Biochemist: The target is a protein from Enterobacterales containing a type I restriction modification DNA specificity domain, and the binder is a nanobody.

Target: MKISIPLPSLSEQKKIAYEEGIKENMRKLQDNLSAPVIDTGSEINVAGFSDKHLLTEENGWEPPAGELIDAWFTQFKRAFPEYNSDKKLGYLLGMVGSNTDRRIRTFRTGERPIPYGVWRRFLVITGRVNQEILEVKGFFVD

Starting nanobody: QVQLVESGGGLVQAEGSLRLSCLVSGDIDDIYIMGWYRQAPGKQREFVARITSAGVTTYADSVRGRFTISKDNSKKTLYLQMGSLQPEDTAVYYCRLSDDIEYWGQGTQVTVSS

Predicted starting complex, target first:
């Protein structure tokens, strides 16, 4: 007796792949609960700075002061040797290009405000905020 | 090897003045941010003032108008001119230099008596 499992249609294969991606993301999110607690020490008193940089953009977000960026980026680079430069940190935060290190430095000096998306990614990977979950409005068929 | 050595601390009466110096020695070419921080007993280290390579200065609200940060690039020296000192300014003052990594001095004690 021959037993065969029919292959799903191409549309069904894409849906199955999407579902498996969701399951993997749920596992990763659960794994994040076990991330190490890193004691940043007493290098800076955060109470002296606005906390509006923790808000989402729709809730009145404002970029952090350069002093805060500098302190928190420095702490991160010290804690994670694989990201121990502004260039490597910038790539981790989704920046690209040969000027990534200079752009990070302009955020640390306060010359340019850090973009919401770059800062938000930093907040997420350091456990300060949860990831934003976007609503899927629909699956468009091509 | 980069080293930061603070000097100029001491005991001073309220309303007095002090000038702190931080000498940067060692092989470092690109200094983007230099600053002063302070730590009083039992408290977290707090920001006091900083200066960027472009000469832009920023101050904590508690010292604005009383303290002035400056630098002399030819002497590789950072300064903090402290005026109108109050007992609340009593702390160990640290020099910080920030490149890709950060460097700290060992600190200099400032004590302001009433």
């Amino acid at each position: 007796m021959k037993i065969s499992i029919p292959l799903p249609s191409l549309s069904e294969q894409k849906k199955i792949a999407y579902e498996e991606g969701i399951k993997e993301n749920m596992r990763k999110l659960q794994d994040n609960l076990s991330a190490p607690v890193i004691d940043t020490g007493s290098e800076i008193n955060v109470a002296g700075f606005s906390d509006k940089h923790l808000l989402t953009e729709e809730n009145g977000w404002e970029p952090p002061a350069g002093e805060l960026i500098d302190a928190w980026f420095t702490q991160f680079k010290r804690a994670f040797p694989e990201y121990n430069s502004d260039k490597k940190l910038g790539y981790l935060l989704g920046m690209v290009g040969s000027n990534t290190d200079r752009r990070i430095r302009t955020f640390r000096t306060g010359e340019r405000p850090i973009p919401y998306g770059v800062w938000r990614r930093f907040l997420v990977i350091t456990g300060r905020v949860n990831q934003e979950i976007l609503e899927v409005k629909g699956f468009f068929v091509d | 090897q980069v080293q930061l050595v603070e000097s100029g601390g001491g005991l001073v009466q309220a309303e007095g003045s002090l000038r702190l110096s931080c000498l940067v020695s060692g092989d470092i070419d690109d200094i983007y941010i230099m600053g002063w921080y302070r730590q009083a007993p039992g408290k977290q280290r707090e920001f006091v003032a900083r200066i960027t390579s472009a000469g832009v200065t920023t101050y904590a609200d508690s010292v604005r108008g009383r303290f002035t940060i400056s630098k002399d690039n030819s002497k590789k020296t950072l300064y903090l001119q402290m005026g109108s000192l109050q007992p609340e300014d009593t702390a160990v003052y640290y020099c910080r230099l920030s490149d890709d990594i950060e460097y700290w001095g060992q600190g200099t004690q400032v004590t302001v008596s009433s």

What is the site like?

Structural biologist: It spans helices and loops, with acidic residues such as Glu67 and Asp70 and basic ones such as Arg105 and Arg108. Both chains are numbered sequentially, without an antibody scheme. All structures and binding outcomes here come from computation, not experiment.

Biochemist: Each round makes replacements in the template, the best design so far. Is binding impaired by Arg50Asn/Asp100Tyr?

Structural biologist: Yes, it is predicted to weaken. In the template, CDR2's Arg50 pairs with the target's Glu67 and hydrogen-bonds to the backbone of Arg108 and Thr109, while CDR3's Asp100 bonds to the target's Asp86 backbone. The variant has no reliable pose, and either replacement could be responsible.

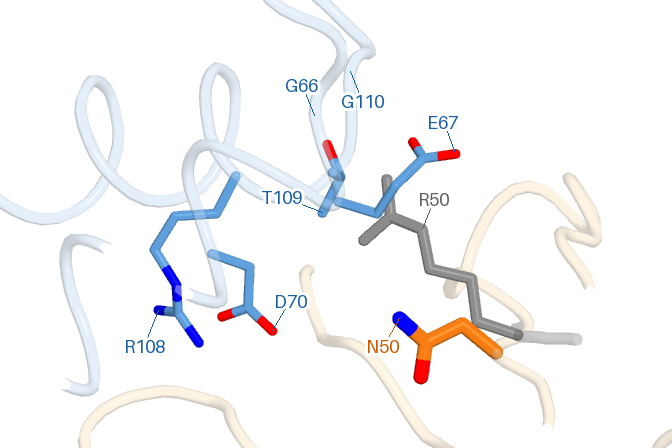
Arg50Asn near the target's Glu67, Asp70, Arg108 and Thr109, with the old side chain gray, the new one orange and target residues blue. Here and below, any dashes link polar atoms that lie close in one sampled model; the text follows the consensus of the predictions, so the two can differ.

Biochemist: How does Thr52Lys/Asp99Pro change binding?

Structural biologist: It sharply erodes predicted binding, leaving no credible pose. CDR2's Thr52 rests against the target's Thr109, and the backbone of CDR3's Asp99 bonds to Arg108. Lysine may crowd the first contact, or proline distort the second.

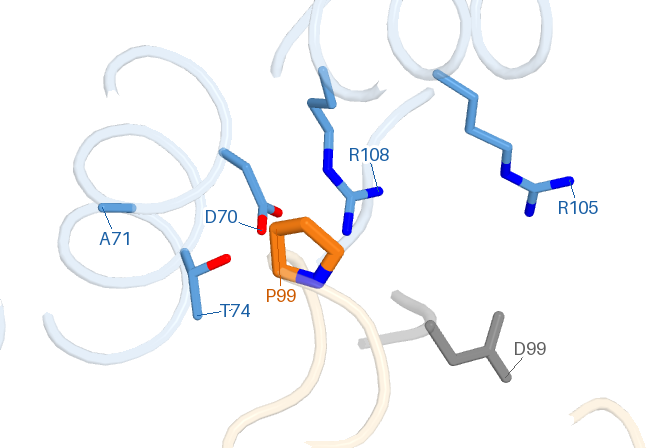
Asp99Pro laid onto the template's pose, near the target's Asp70, Arg105 and Arg108.

Biochemist: Is binding preserved with Ile101Tyr?

Structural biologist: Preserved and improved, in the prediction. In CDR3, isoleucine only grazes the target's Asn84, whereas tyrosine lies against Asn84 and Ser85, probably because its ring covers more surface. The binder's Asp29 also gains salt bridges to Arg102 and Arg105, though Arg50 and Glu102 lose theirs. This becomes the template.

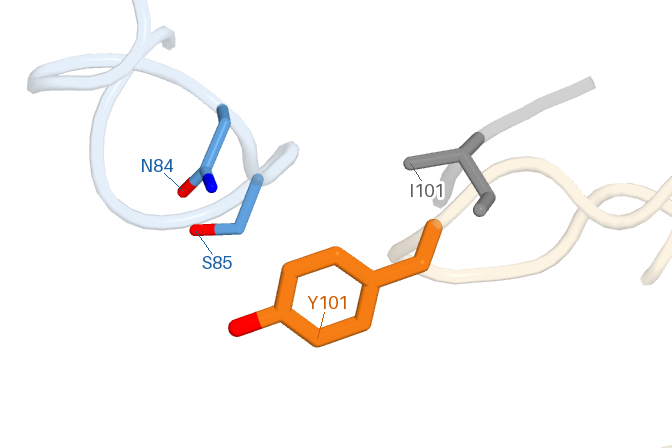
Ile101Tyr beside the target's Asn84 and Ser85.

Biochemist: Should Asp29Tyr/Tyr32Glu, in CDR1, be avoided?

Structural biologist: Yes, predicted binding drops steeply. Asp29's pairing with the target's arginines is removed, and a charge replaces Tyr32, which brushes Arg105 and Thr109. Without a dependable pose, the effects cannot be separated.

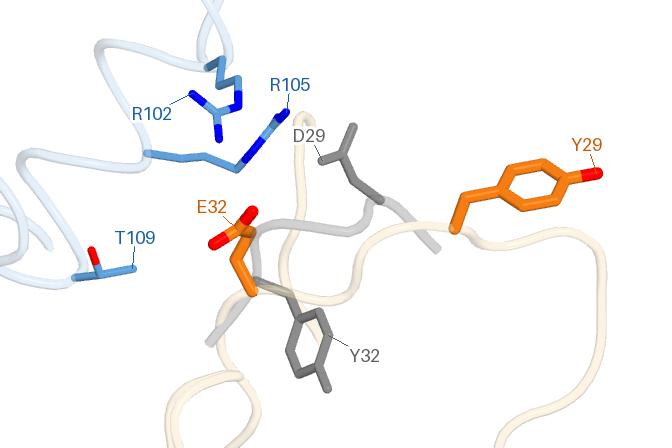
Asp29Tyr/Tyr32Glu near the target's Arg102, Arg105 and Thr109.

Biochemist: Imagine the template with only Tyr101Leu changed. How would its affinity compare?

Structural biologist: Predicted affinity is lower. Leucine gives up the packing on the target's Asn84 and Ser85, the pose shifts, and the binder's Asp29 loses its salt bridges. Since isoleucine also trails tyrosine, greasiness alone seems insufficient here.

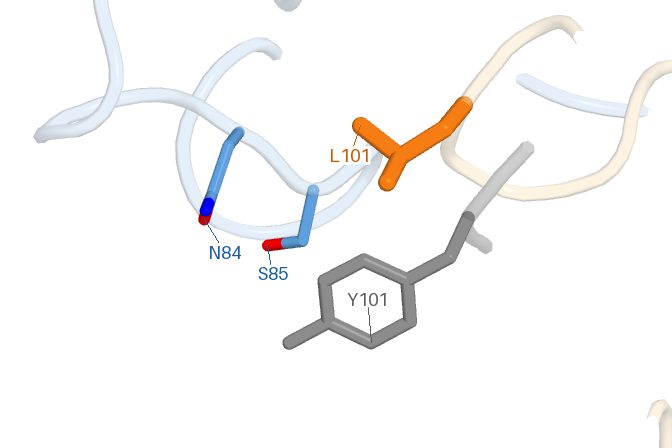
Tyr101Leu beside the target's Asn84 and Ser85.

Biochemist: Does Ala54Lys impair binding?

Structural biologist: Not at all; predicted binding is enhanced. This CDR2 alanine has no lasting target contact, while lysine reaches the target's Glu111 and forms a salt bridge, a plausible source of the gain. Lys54 joins the template.

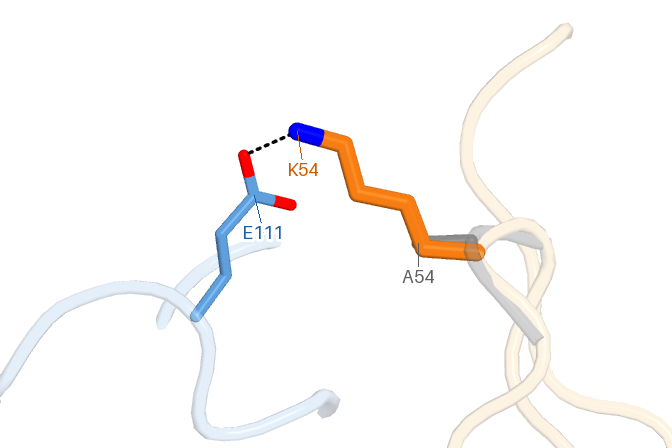
Ala54Lys beside the target's Glu111.

Biochemist: What does Arg96Lys/Asp99Tyr do to binding?

Structural biologist: It erodes predicted binding. CDR3's Arg96 pairs with the target's Asp70 and hydrogen-bonds to Thr74; lysine does neither and sits near the like-charged Arg78. Tyr99 adds packing and a hydrogen bond with the target's Arg105, which apparently cannot compensate. The binder's framework Arg45 also loses hold of Glu43.

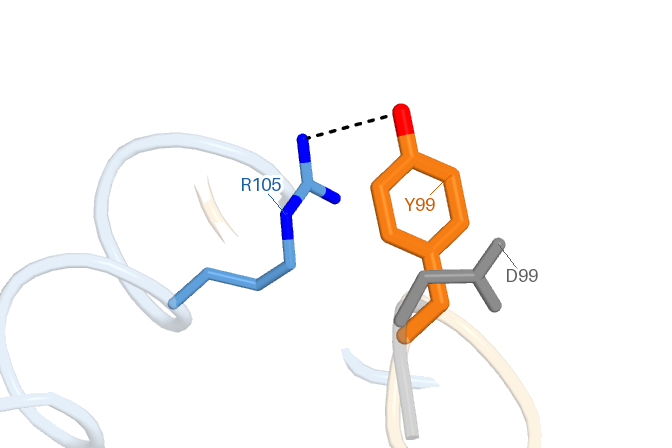
Asp99Tyr beside the target's Arg105.

Biochemist: Is binding preserved with Arg50Asn/Asp99Arg?

Structural biologist: No, it is predicted to fall. Arg50 now pairs with the target's Asp70 and still reaches Glu67, Arg108 and Thr109, but the shorter asparagine merely skims Asp70. Arg99 keeps the backbone bond to Arg108, so position 50 is the likelier cause, though it is not isolated.

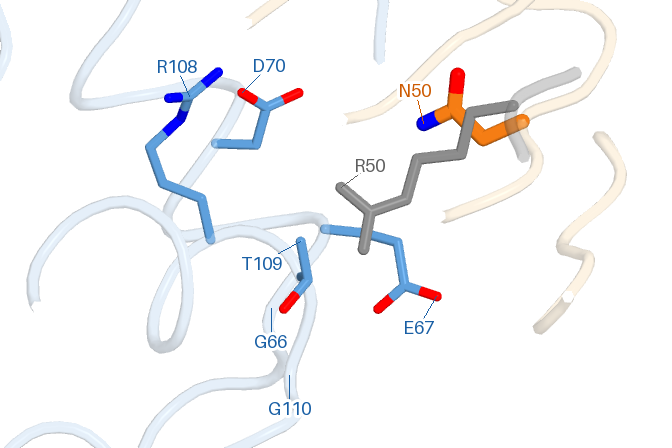
Arg50Asn near the target's Glu67, Asp70, Arg108 and Thr109.

Biochemist: Should Arg96His be avoided?

Structural biologist: Yes, predicted binding plummets. Histidine loses the links to the target's Asp70 and Thr74 and makes only glancing contact with Arg78. Given lysine's lost contacts too, the position probably needs arginine's reach and guanidinium group.

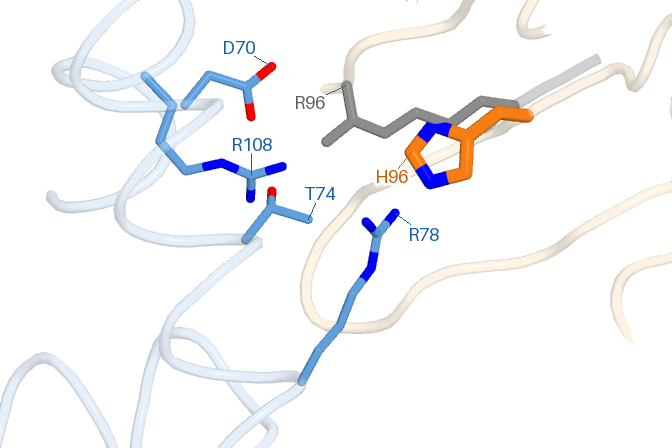
Arg96His among the target's Asp70, Thr74, Arg78 and Arg108.

Biochemist: Suppose only Asp29Ser/Ser98Ala differs from the template. How would affinity compare?

Structural biologist: It is predicted to be higher. Ser29 trades a salt bridge to the target's Arg105 for a hydrogen bond, and Ala98, in CDR3, gives up a hydrogen bond to Arg108. Meanwhile the binder's Asp99 pairs with Arg105 and its Glu102 with Lys77, so the benefit may come from neighbors resettling. Both replacements carry forward.

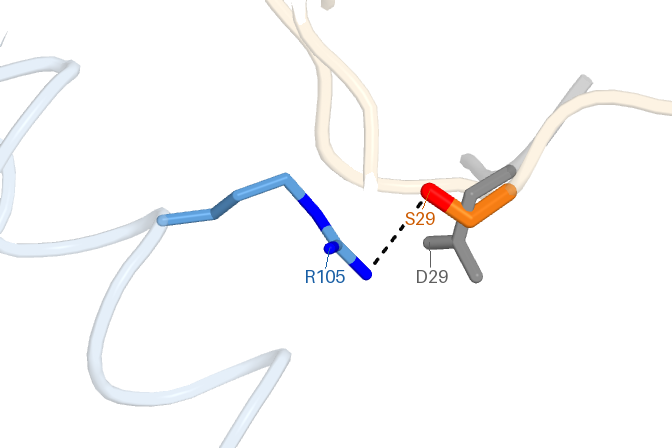
Asp29Ser beside the target's Arg105.

Biochemist: Is binding impaired by Ile31Thr/Lys54Phe?

Structural biologist: Yes, severely in the prediction, and no convincing pose emerges. CDR1's Ile31 packs against the target's Arg102 and Arg105, and Lys54 pairs with Glu111. Threonine offers less nonpolar surface and phenylalanine has no charge; either could matter.

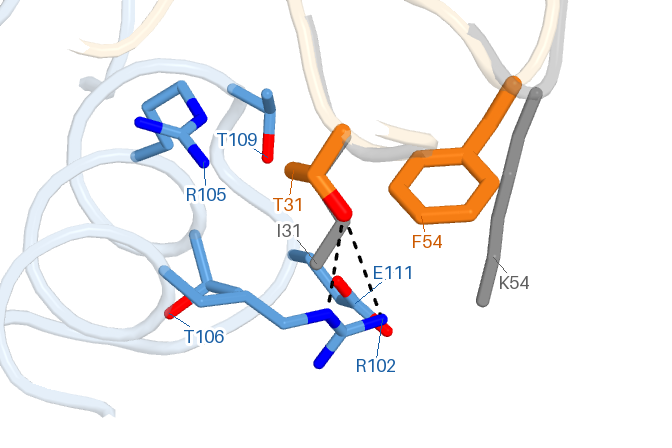
Ile31Thr/Lys54Phe near the target's Arg102, Arg105 and Glu111.

Biochemist: How does Tyr32Trp/Thr52Val affect binding?

Structural biologist: It leaves predicted binding about as is. Tryptophan, like tyrosine, only brushes the target's Arg105 and Thr109, and valine packs on Thr109 as the similarly shaped threonine does. The template stays.

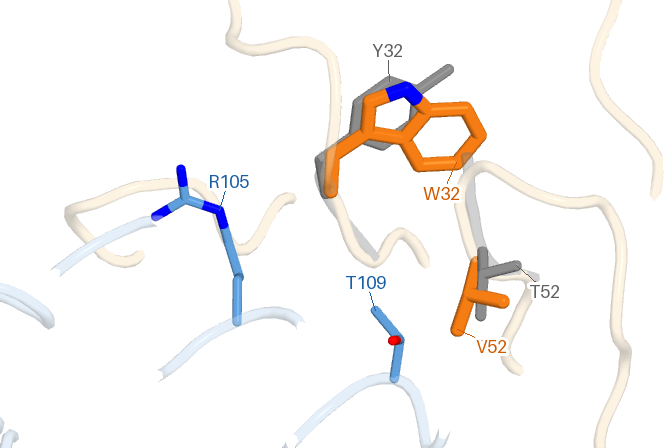
Tyr32Trp/Thr52Val near the target's Arg105 and Thr109.

Biochemist: Is binding preserved with Met34Leu/Thr58Ser?

Structural biologist: Preserved and improved, as modelled. Neither residue at CDR1 position 34 contacts the target steadily, and CDR2's Ser58 keeps threonine's hydrogen bond and packing with the target's Glu67. The contacts do not explain the gain. Both enter the template.

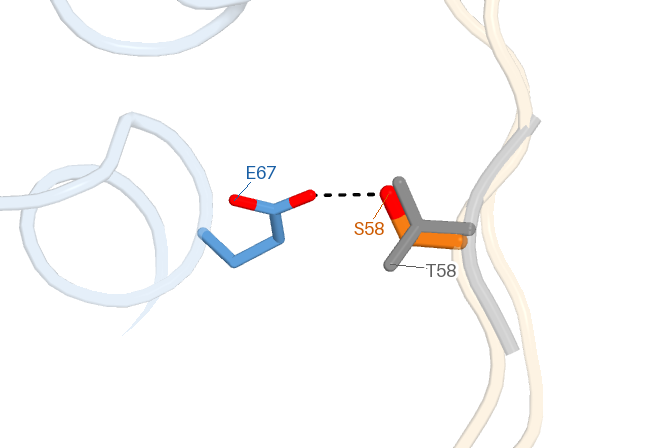
Thr58Ser beside the target's Glu67.

Biochemist: Should Tyr32Arg/Asp99Arg be avoided?

Structural biologist: Yes, predicted binding falls drastically, with no trustworthy pose. Tyr32 lies near the target's Arg105, and Asp99 forms a salt bridge with it. Arginines at these positions remove that pairing and probably bring repulsion.

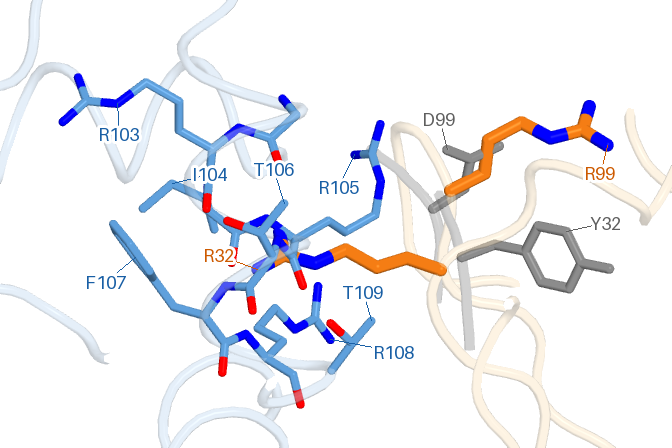
Tyr32Arg/Asp99Arg laid onto the template's pose, near the target's Arg102, Arg105, Arg108 and Thr109.

Biochemist: Imagine Arg50Lys as the only change. How would affinity compare?

Structural biologist: Expected affinity is lower. Lysine keeps the salt bridge to the target's Asp70 but loses the Glu67 packing and the bonds to the Arg108 and Thr109 backbone. Charge alone seems unable to replace arginine's broad hydrogen-bonding group.

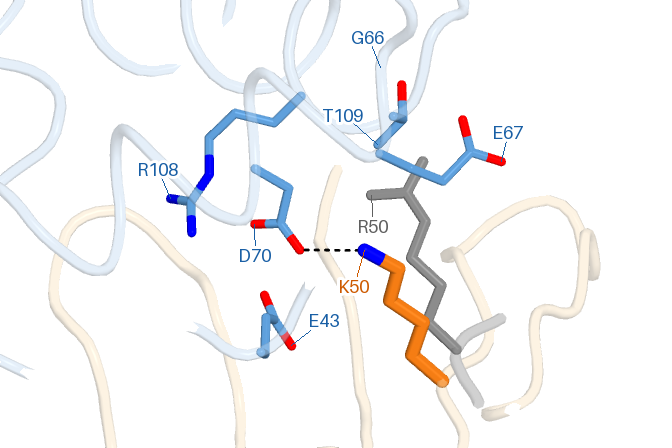
Arg50Lys near the target's Glu67, Asp70, Arg108 and Thr109.

Biochemist: Does Asp100Asn impair binding?

Structural biologist: No, predicted binding is preserved. Asparagine keeps the hydrogen bonds to the target's Lys77, Asp86 and Lys87, shedding both the Ser85 packing and a like-charge encounter with Asp101. The charge appears dispensable, but the template keeps Asp100.

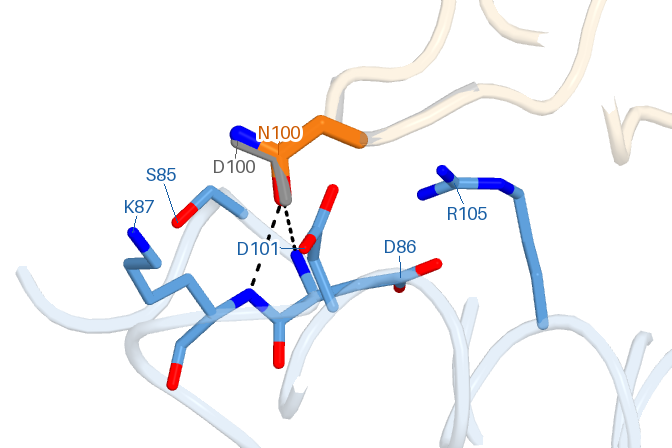
Asp100Asn near the target's Ser85, Asp86, Lys87 and Asp101.

Biochemist: What does Lys54Ala do to binding?

Structural biologist: Predicted binding hardly changes, although the salt bridge to the target's Glu111 disappears. Lysine's earlier advantage may depend on the rest of the design; the contacts do not show why. The template retains Lys54.

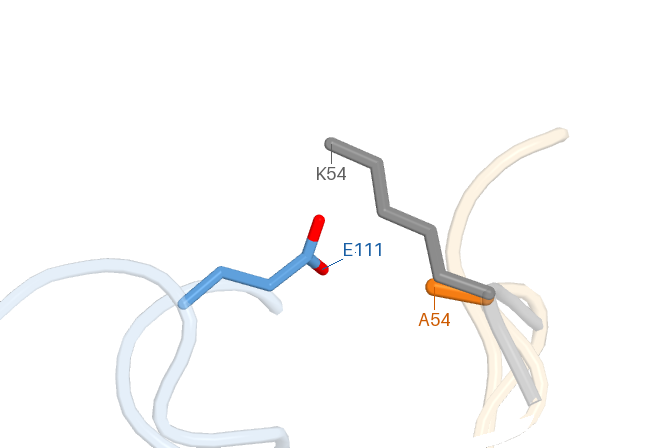
Lys54Ala beside the target's Glu111.

Biochemist: Is binding preserved with Arg96Ala/Ala98Gly?

Structural biologist: No, it is greatly reduced in the prediction, with no reliable pose. Alanine cannot make Arg96's bonds to the target's Asp70 and Thr74, a likely cause given the histidine result. Ala98 touches the target only lightly, but glycine could also loosen CDR3.

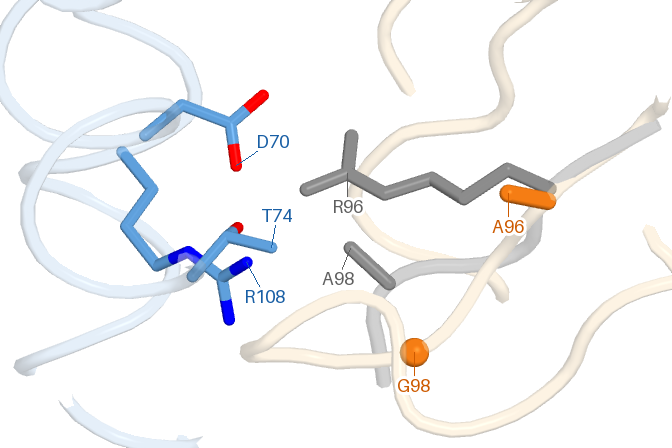
Arg96Ala/Ala98Gly laid onto the template's pose, near the target's Asp70, Thr74 and Arg108.

Biochemist: Which design comes out best overall?

Structural biologist: The one carrying Asp29Ser/Met34Leu/Ala54Lys/Thr58Ser/Ser98Ala/Ile101Tyr. It has a confidently modelled interface and is predicted to bind far better than the start.

Final nanobody: QVQLVESGGGLVQAEGSLRLSCLVSGDISDIYILGWYRQAPGKQREFVARITSKGVTSYADSVRGRFTISKDNSKKTLYLQMGSLQPEDTAVYYCRLADDYEYWGQGTQVTVSS

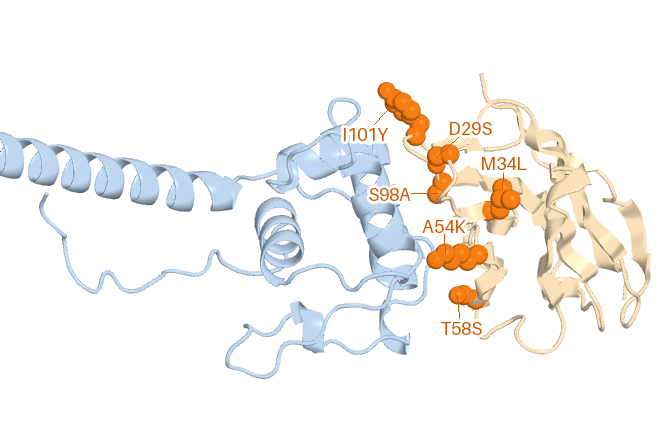
The final complex, with the target pale blue, the binder pale orange and side chains differing from the start as orange spheres.

Biochemist: So what does this target want from a binder?

Structural biologist: The predictions favor arginines at binder positions 50 and 96, both pairing with the target's Asp70 while hydrogen-bonding nearby, and tyrosine at 101 against Asn84 and Ser85. Facing the target's Arg102 and Arg105, the best design offers acidic or polar groups from Ser29, Asp30 and Asp99, plus packing from Ile31, though their separate contributions are unresolved. A small hydroxyl side chain at 58 suits Glu67.

There appears to be latitude for tryptophan at 32 with valine at 52, asparagine at 100, and alanine at 54. The predictions argue against replacing either central arginine, even with lysine, and against leucine or isoleucine at 101. From paired replacements only, they also caution against proline at 99, charged residues at 32, and added positive charge facing the target's arginine-rich helix.